# Side-chain swaps in an antibody Fv directed at 8-oxo-dGTP diphosphatase

An aspartate in a loop of the target, 8-oxo-dGTP diphosphatase from Acidobacteriaceae, lies where basic, acidic and hydrophobic side chains of the starting antibody Fv converge. No design described here has been made or assayed, and all structures and binding effects are computed.

Target sequence, possibly one domain of the enzyme: MAKTHAPGPALRFVAAALIVRDKEVLIGQRRADQAMASLWEFPGGKIEPGESAQEALARELTEELGIQAEVGPAVTRIRHHYRHGGAVDLQFFAVRAFAGEINNQIYQQVRWVRLEDLPGYDFLAADRGLIRDLAAGKYL

Starting Fv: VH: QVQLVQSGAEVKKPGASVKVSCETSGYTDTDRLVSWVRQAPGHGLEWMGWILFGEDYTNYAQKLQGRVTMTTDTSTSTAYMELRSLRSDDTAVYYCARKILGGPILAYWGQGTLVTVSS VL: DIQMTQSPSSVSASVGDRVTITCRASQGIINDVAWFQHKPGKAPKLLIYAASNLQSGVPSRFSGSGSGTDFTLTISSLQPEDFATYYCQQYRRSSGTFGQGTRLEIK

Predicted complex (target, then binder):
């Protein structure tokens, strides 16, 4: 795998959740004051040193949404290279059960969206292939 | 500064096809959904479908399945809507529209293209 | 598809009047409704989204309310430029359907 030597960041490892309820998945809209502002994403975050992907995801879901998630198996893994340099390695996990109520701590808004409706939202570039796959009934 | 400029009015016979263009300005990699909406005289707005700009990925209104094709050309920043097998009740003003990054909300509209199908 | 039913189909009103237009969804859409103003020869203009959020540049005399299935657009004091046709649209589903429209005319 070749990486650009532009002054962009190194490869980042991210865990994200496909939180599923009644054929809907939870998506979050990024804040207007952050990078890639107002685009949509699946909840999650960076895997820190010493964490497994599942541990990182459970931590992020508690911090971001106030829930204790049962983190299921990884359903897919995506590596995305940005045109200005840098890359992200995204692992997606099914979450079919959680304790607590969704208490949004970081997003402008959160939405439960049917899989076939996902293409109507502006997702991060790294997620575009997954959106098409989910809308076609893959992985869930 | 999103602007959408559409092709000019057209007159067609029943059974013909029409292809309306929509040149978009202010395109970015993150704002790619182009929707098409029409309004027949004396009628309300009717959603026709959408396309992801620069991709072969579409969603068409059920009543138009088989008669409509939406395409894009990234080199000219233009979206197209072709409606085939025209009927008199396809006479309408055709609009392209783009959404805000807050969800599928149609905030930006082209000026409209009148298509007249005379029998 | 989710059907949107507007009422009334037309309203006659004078400058300064308060006007209320309603829209009913055939199933629950939470607050995923937008309101548009449409004048002859012009493109539709977004007024309200998410049931109650005023789009940038839209006068504060326009307001929206409702949730679930019943939604309302209100113009608190009509101005001459407000005579137009008004549409609601659901965007809970990607096949975003419009209401039939409400024509607001000078009395």
């Amino acid at each position: 795998m070749a990486k650009t030597h532009a002054p962009g960041p190194a490869l980042r490892f991210v865990a994200a959740a496909l939180i599923v309820r009644d054929k809907e998945v939870l998506i979050g809209q990024r804040r207007a004051d952050q990078a890639m502002a107002s685009l949509w994403e699946f909840p999650g975050g960076k895997i820190e040193p010493g964490e497994s992907a599942q541990e990182a995801l459970a931590r992020e879901l508690t911090e971001e949404l106030g829930i204790q998630a049962e983190v299921g198996p990884a359903v897919t893994r995506i590596r995305h290279h940005y045109r200005h340099g840098g890359a992200v390695d995204l692992q997606f996990f099914a979450v079919r059960a959680f304790a607590g109520e969704i208490n949004n701590q970081i997003y402008q808004q959160v939405r439960w969206v049917r899989l076939e409706d996902l293409p109507g939202y502006d997702f991060l570039a790294a997620d575009r292939g997954l959106i098409r796959d989910l809308a076609a009934g893959k992985y869930l | 500064q999103v602007q959408l400029v559409q092709s000019g009015a057209e007159v067609k016979k029943p059974g013909a096809s029409v292809k309306v263009s929509c040149e978009t300005s202010g395109y970015t990699d993150t704002d790619r959904l182009v929707s098409w909406v029409r309004q027949a005289p004396g009628h309300g707005l009717e959603w026709m479908g959408w396309i992801l700009f620069g991709e072969d990925y579409t969603n068409y209104a059920q009543k138009l399945q088989g008669r409509v094709t939406m395409t894009t050309d990234t080199s000219t920043s233009t979206a197209y809507m072709e409606l085939r097998s025209l009927r008199s009740d396809d006479t309408a003003v055709y609009y392209c529209a783009r959404k805000i990054l807050g969800g599928p909300i149609l905030a930006y509209w082209g000026q409209g293209t009148l298509v007249t199908v005379s029998s | 598809d989710i059907q949107m039913t507007q009422s009334p189909s037309s309203v006659s009103a004078s400058v300064g009047d308060r006007v209320t237009i309603t829209c009913r969804a055939s199933q629950g859409i939470i607050n995923d409704v937008a309101w548009f103003q449409h004048k002859p020869g012009k493109a539709p203009k977004l007024l309200i989204y998410a049931a109650s959020n005023l789009q940038s540049g839209v006068p504060s005399r326009f307001s929206g309310s409702g949730s679930g299935t019943d939604f309302t657009l209100t113009i608190s004091s009509l101005q001459p430029e407000d005579f137009a046709t008004y549409y609601c649209q659901q965007y809970r589903r990607s096949s975003g359907t419009f209401g039939q429209g409400t024509r607001l005319e000078i009395k």

The prefixes H: and L: mark the binder's heavy and light chains, while unprefixed residues belong to the target. Numbering is sequential along each chain and follows no antibody scheme. The loop aspartate is D122. Each mutant is built on and compared with the current lead, initially the starting Fv.

## H:W50V and L:R93K

H:W50, in CDR-H2, rests against P119. L:R93, in CDR-L3, forms salt bridges with E116 and D117 and lies along R114 despite their shared charge. I would call this mutant a heavy loser in predicted binding. It has no reliable pose. Valine removes a broad aromatic face, and lysine keeps the charge but lacks arginine's flat, hydrogen-bonding guanidinium. Either swap could be responsible.

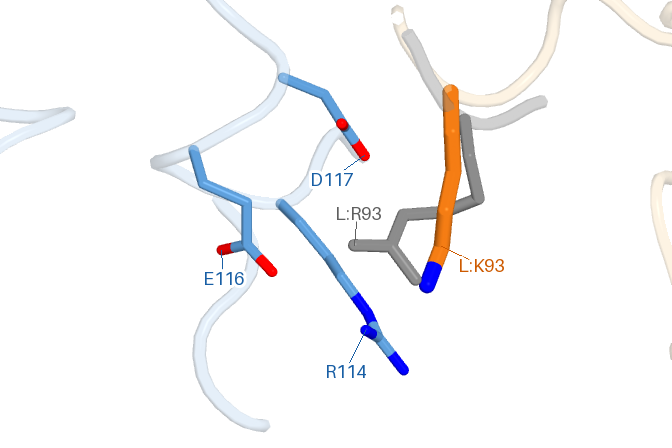
L:R93K near R114, E116 and D117, with the mutant laid onto the earlier pose; in the close-ups the old side chain is gray, the new one orange and the target's residues blue. The close-ups each come from a single predicted structure, whose polar contacts are dashed; the text follows the consensus of the predictions, so the two can differ.

## L:R92Q

L:R92, in CDR-L3, makes a salt bridge with E24 and a hydrogen bond to the backbone of W112. Given L:R92Q, the mutant is expected to fall short of the current lead in binding. Its position on the target is uncertain. Glutamine can donate hydrogen bonds but is shorter and neutral, so the lost pairing with E24 is a likely cause.

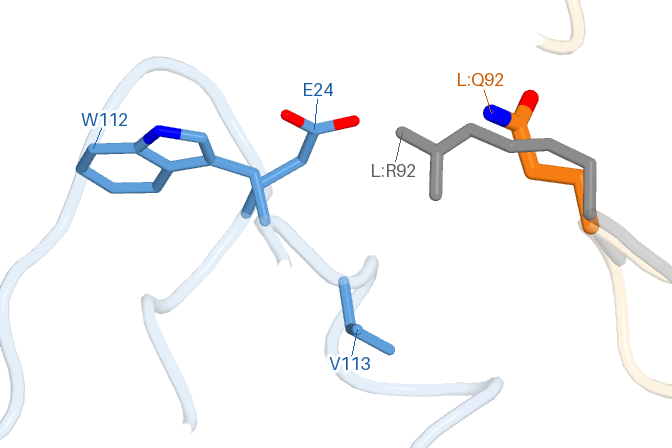
L:R92Q with target residues E24, W112 and V113.

## L:S94H

L:S94, also in CDR-L3, sits against D117 and hydrogen-bonds to it through both backbone and side chain. Predicted affinity for the L:S94H mutant stays about the same. Histidine preserves the hydrogen bonding, though not the packing, and H:G102 gains a backbone hydrogen bond to D122. The position seems to tolerate a larger side chain that can still bond to D117. The lead keeps its serine.

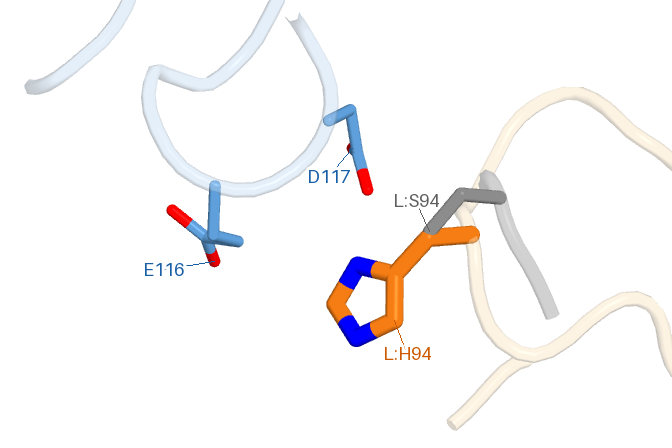
L:S94H beside E116 and D117.

## L:D32V

L:D32, in CDR-L1, forms a salt bridge with R111 on a strand of the target. The L:D32V mutant is modelled to bind far less tightly than the current lead, and no dependable pose emerges. Valine is close to aspartate in size but offers arginine neither charge nor a hydrogen-bond acceptor, which probably leaves R111 without a partner.

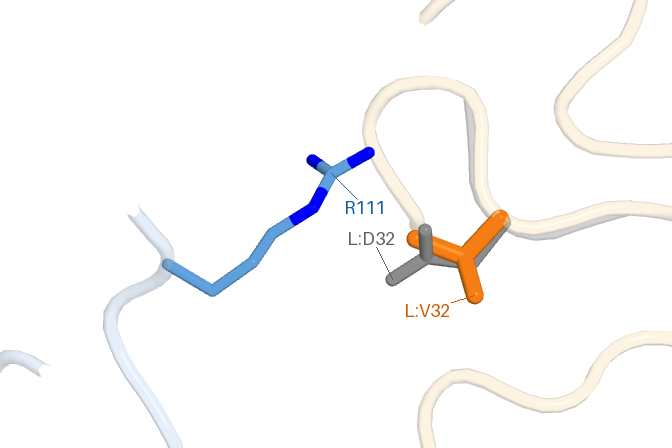
L:D32V near R111, with the mutant superposed on the earlier pose.

## H:K99E

H:K99, in CDR-H3, makes a salt bridge with D122. With H:K99E introduced, predicted affinity falls sharply. The Fv can no longer be placed with confidence. Reversing the charge presumably turns attraction into repulsion, in a region where H:D31 already brings a carboxylate close to D122.

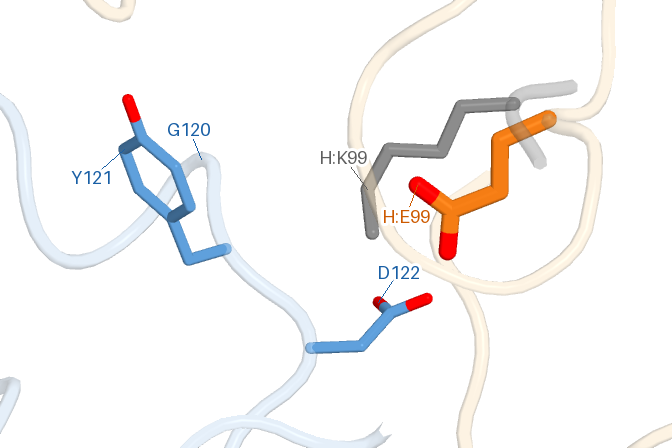
H:K99E with G120, Y121 and D122.

## H:L52E and L:D32G

H:L52, in CDR-H2, only grazes P119, while L:D32 pairs with R111. I would judge this mutant a loser by a wide margin in predicted binding. Its binding mode is unresolved. Glycine removes the partner of R111, as valine does, and glutamate brings charge toward a nonpolar proline. The first could explain the loss, so little can be concluded about H:L52E.

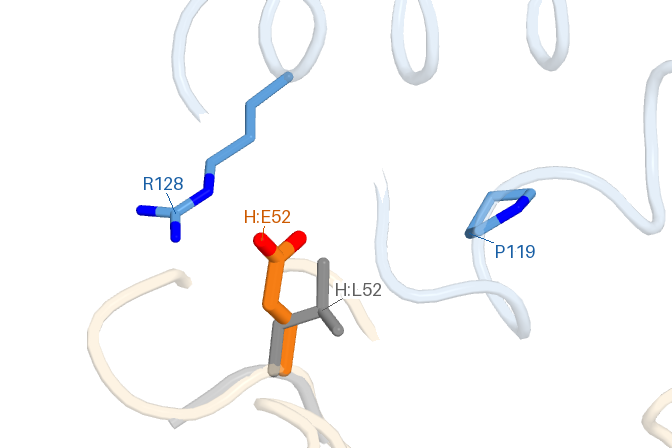
H:L52E near P119 and R128, with the mutant overlaid on the earlier pose.

## L:D32T

Here the aspartate that pairs with R111 becomes threonine, a small polar residue. Given L:D32T, the mutant is expected to bind far more weakly than the current lead. It too lacks a trustworthy pose. A hydroxyl can accept a hydrogen bond from arginine, so the result suggests that R111 calls for a negative charge and that polarity alone is insufficient.

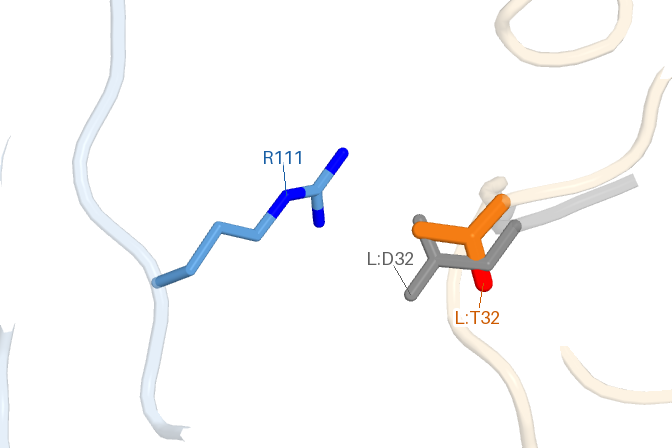
L:D32T near R111, with the mutant placed on the earlier pose.

## H:Y57E

H:Y57, in CDR-H2, lies against P119 and R132, both in helices. Predicted affinity for the H:Y57E mutant goes down steeply, and the modelling settles on no clear pose. Glutamate could in principle pair with R132, but H:E55 already does so. The ring is probably more useful here, since it can cover both the proline and the arginine side chain.

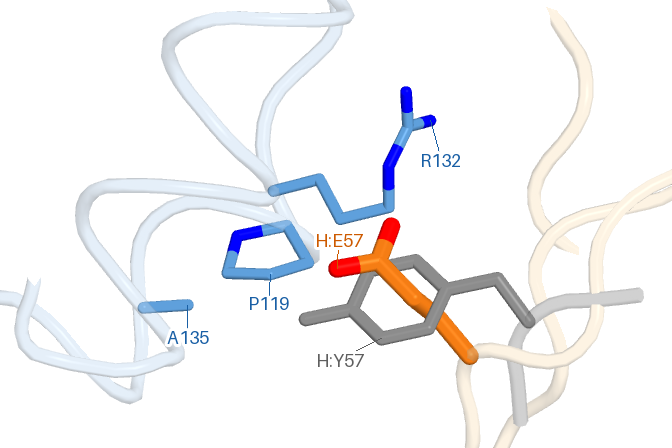
H:Y57E with P119, R132 and A135.

## L:R93L

This swap replaces the arginine that pairs with E116 and D117 and lies along R114. The modelled complex with the L:R93L mutant is much weaker than that of the current lead. No firm pose is found. Leucine removes any repulsion from R114, but it cannot engage the acidic residues, and that loss appears to dominate.

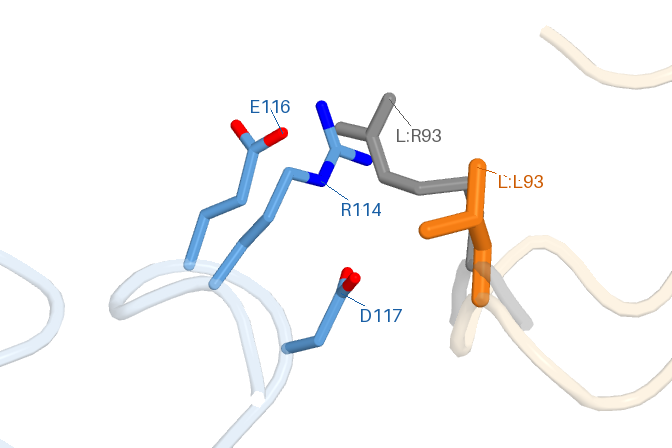
L:R93L with R114, E116 and D117.

## H:E55D and H:L101F

H:E55, in CDR-H2, forms a salt bridge with R132. H:L101, in CDR-H3, contacts S38 and D122, and its backbone hydrogen-bonds to Q29. With both swaps introduced, predicted affinity rises, and the mutant becomes the current lead.

H:D55 keeps the salt bridge and also nestles against R132. H:F101 loses the bond to Q29 but adds L39 to its contacts with S38 and D122. A shorter acid may hold its partner with less flexibility, and a phenyl ring offers more nonpolar surface, but this mutant cannot apportion the gain.

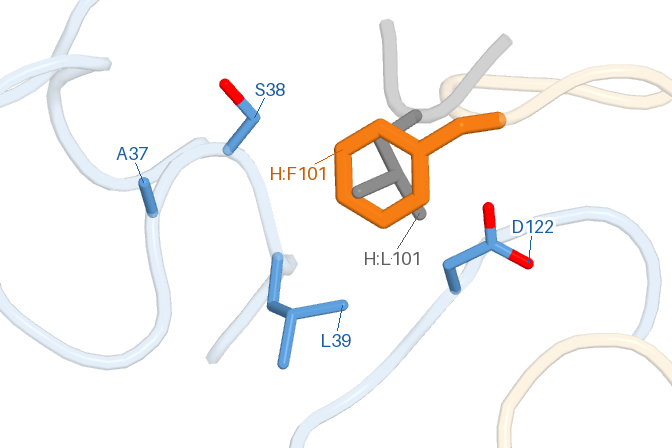
H:L101F among A37, S38, L39 and D122.

## H:F101K and L:I30W

H:F101 covers S38, L39 and D122, whereas L:I30, in CDR-L1, merely brushes R111. I would call the pair a loser for predicted binding. H:K101 makes no lasting contact, although D122 might have attracted it. L:W30 only skims R111 and W112, and L:R93 gains packing against D117. The missing phenyl contacts are the likelier cause, though the tryptophan may share the blame.

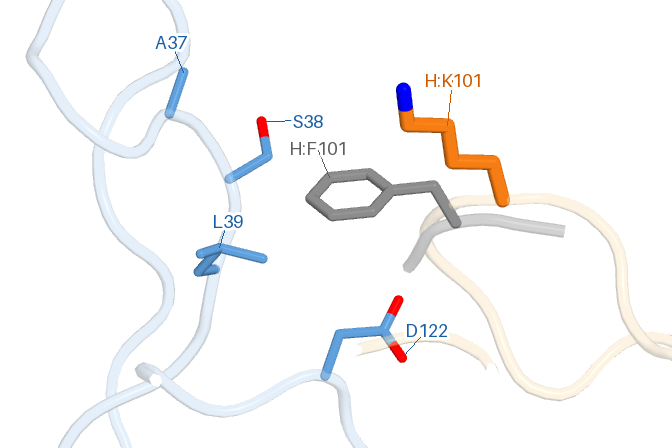
H:F101K with A37, S38, L39 and D122.

## H:P104Q

In the current lead, H:P104 of CDR-H3 rests on G120. Given H:P104Q, the mutant is expected to surpass the lead in binding, and the swap is carried forward.

The glutamine hardly reaches G120, so its own contacts do not explain the gain. Elsewhere, H:Y57 leaves R132 to lie against A136 and hydrogen-bond to the backbone of A135, while L:I30 settles onto R111. Releasing proline's backbone constraint may let the Fv seat itself differently.

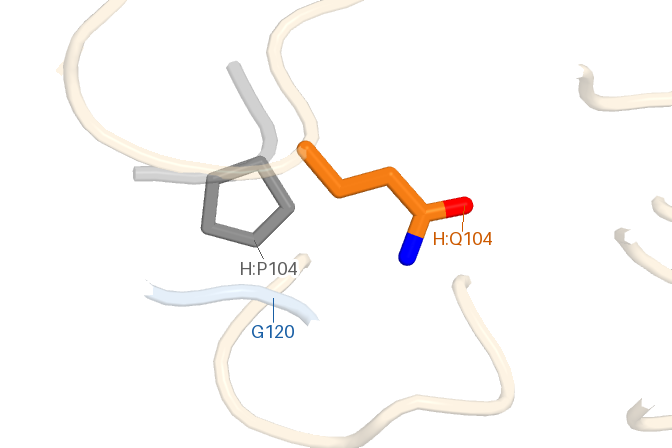
H:P104Q beside G120.

## L:R93Q

L:R93 now forms a salt bridge with D117 and packs against both D117 and R114. Predicted affinity for the L:R93Q mutant goes down. Glutamine retains only the contact with R114. In addition, H:F101 loses S38, L:R92 loses a hydrogen bond to Y121, and H:D31 approaches the like charge of D122. As with leucine, losing the positive charge beside D117 seems to cost more than relief from R114 returns.

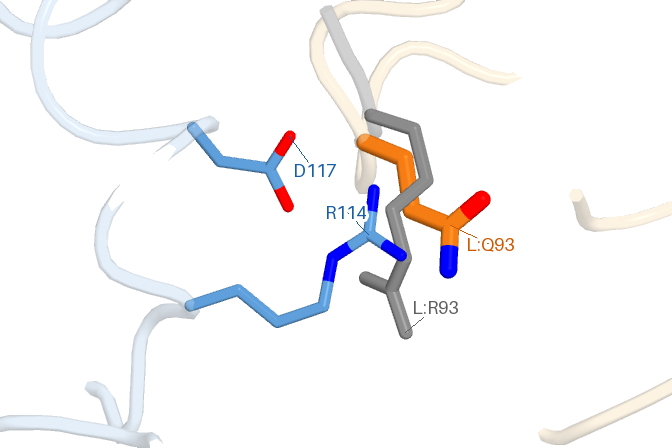
L:R93Q with R114 and D117.

## H:D55N

H:D55 holds the salt bridge with R132, and asparagine has nearly the same shape without the charge. The H:D55N mutant is predicted to bind less tightly than the current lead. H:N55 makes only glancing contact with R132, and H:F101 slips off L39. A new hydrogen bond between the backbones of H:G103 and G120 does not compensate. The charge at this position therefore seems to matter.

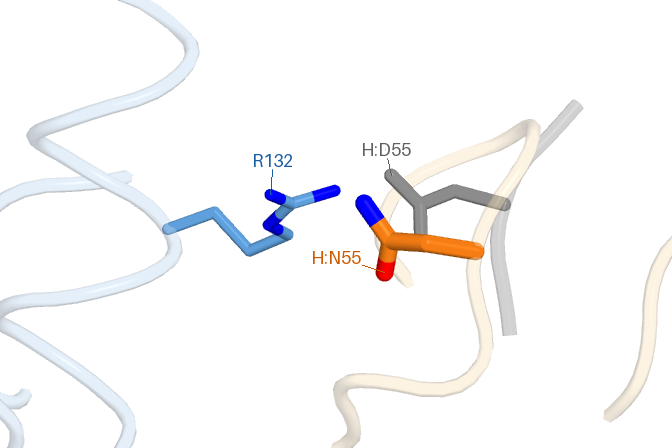
H:D55N beside R132.

## L:D32G

The salt bridge from L:D32 to R111 persists in the current lead, and here glycine is the only swap. With L:D32G introduced, predicted affinity drops severely, and no credible pose remains. Glycine thus needs no help from H:L52E to do harm, at least in this background. Together with valine and threonine, it points to the carboxylate as the feature that R111 requires.

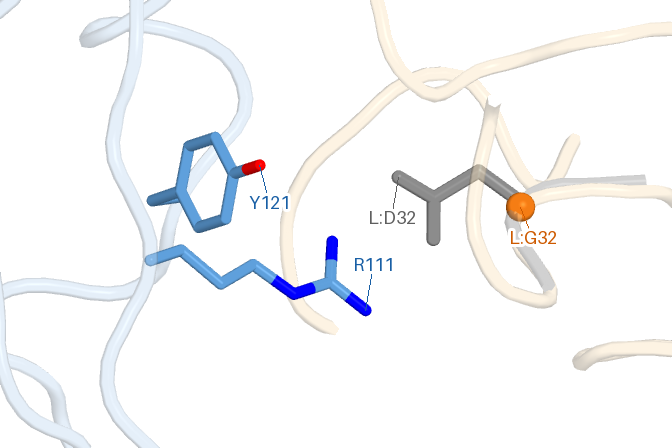
L:D32G near R111 and Y121, with the mutant laid over the earlier pose.

## H:D55E

This swap lengthens the acid paired with R132, restoring the starting residue. I would call H:D55E a loser for predicted binding. Glutamate now scarcely meets R132. H:Y57 gains P119 but gives up A136 and its hydrogen bond to A135, and L:R92 loses its bond to Y121.

Because glutamate does form the salt bridge in the starting Fv, the preferred length may depend on the rest of the interface. The result supports a contribution from H:E55D to the earlier paired gain, but leaves that of H:L101F unsettled.

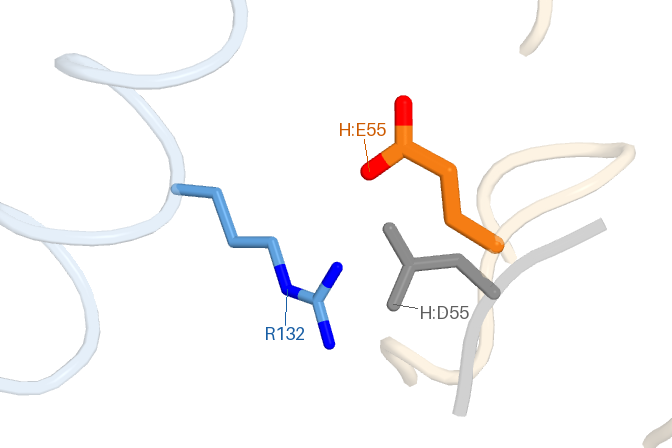
H:D55E beside R132.

## H:D31S

H:D31, in CDR-H1, has no stable target contact in the current lead, though it lies near D122 in the starting Fv. Given H:D31S, the mutant is expected to outdo the lead in binding, and it takes the lead's place.

Serine touches D122 only lightly. H:L33 comes to rest on G120, and H:Y57 returns from A135 and A136 to P119 and R132. Removing a negative charge near D122 plausibly eases repulsion, which can act without direct contact.

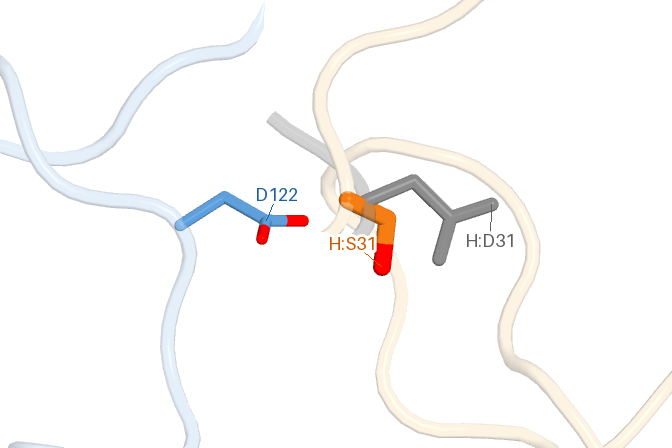
H:D31S near D122, with the previous binder laid onto the new pose.

## What the target asks of a binder

The best design overall carries H:D31S, H:E55D, H:L101F and H:P104Q, with an unchanged light chain. It is predicted to bind far better than the starting Fv, and its interface is modelled with confidence.

Final Fv: VH: QVQLVQSGAEVKKPGASVKVSCETSGYTDTSRLVSWVRQAPGHGLEWMGWILFGDDYTNYAQKLQGRVTMTTDTSTSTAYMELRSLRSDDTAVYYCARKIFGGQILAYWGQGTLVTVSS VL: DIQMTQSPSSVSASVGDRVTITCRASQGIINDVAWFQHKPGKAPKLLIYAASNLQSGVPSRFSGSGSGTDFTLTISSLQPEDFATYYCQQYRRSSGTFGQGTRLEIK

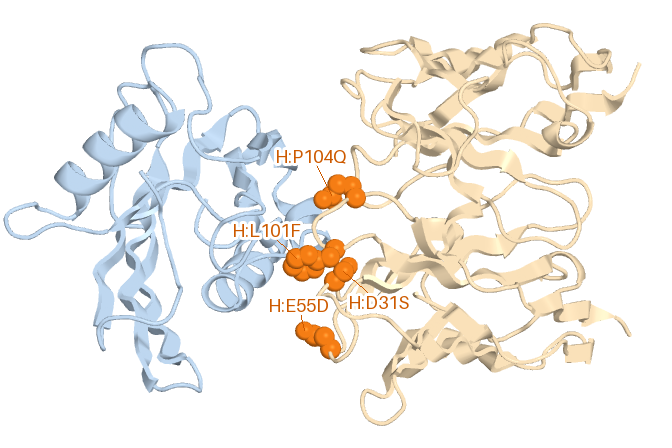
The whole final complex, with the target pale blue, the binder pale orange and the side chains that differ from the start as orange spheres.

The predictions favor matched charges across the light-chain interface: an aspartate at L:32 for R111, an arginine at L:92 for E24, and an arginine at L:93 for E116 and D117, even with R114 alongside. L:94 accepts serine or histidine, both of which hydrogen-bond to D117.

On the heavy chain, they favor aspartate at H:55 for R132, over both asparagine and the longer glutamate, and an aromatic ring at H:57 against P119 and R132. H:W50 over P119 and G120, and H:F101 against L39 and D122, also seem worth keeping, although neither position is varied alone. Glutamine is preferred to proline at H:104, where it finally lies against Y121, perhaps because it frees CDR-H3.

Around D122, the predictions favor a small neutral residue at H:31 and lysine over glutamate at H:99, even though the lysine's salt bridge is not among the final contacts. The changes they argue against are bringing acidic side chains toward D122, trading the H:Y57 ring for a carboxylate, and neutralizing the partners of E24, R111, D117 or R132.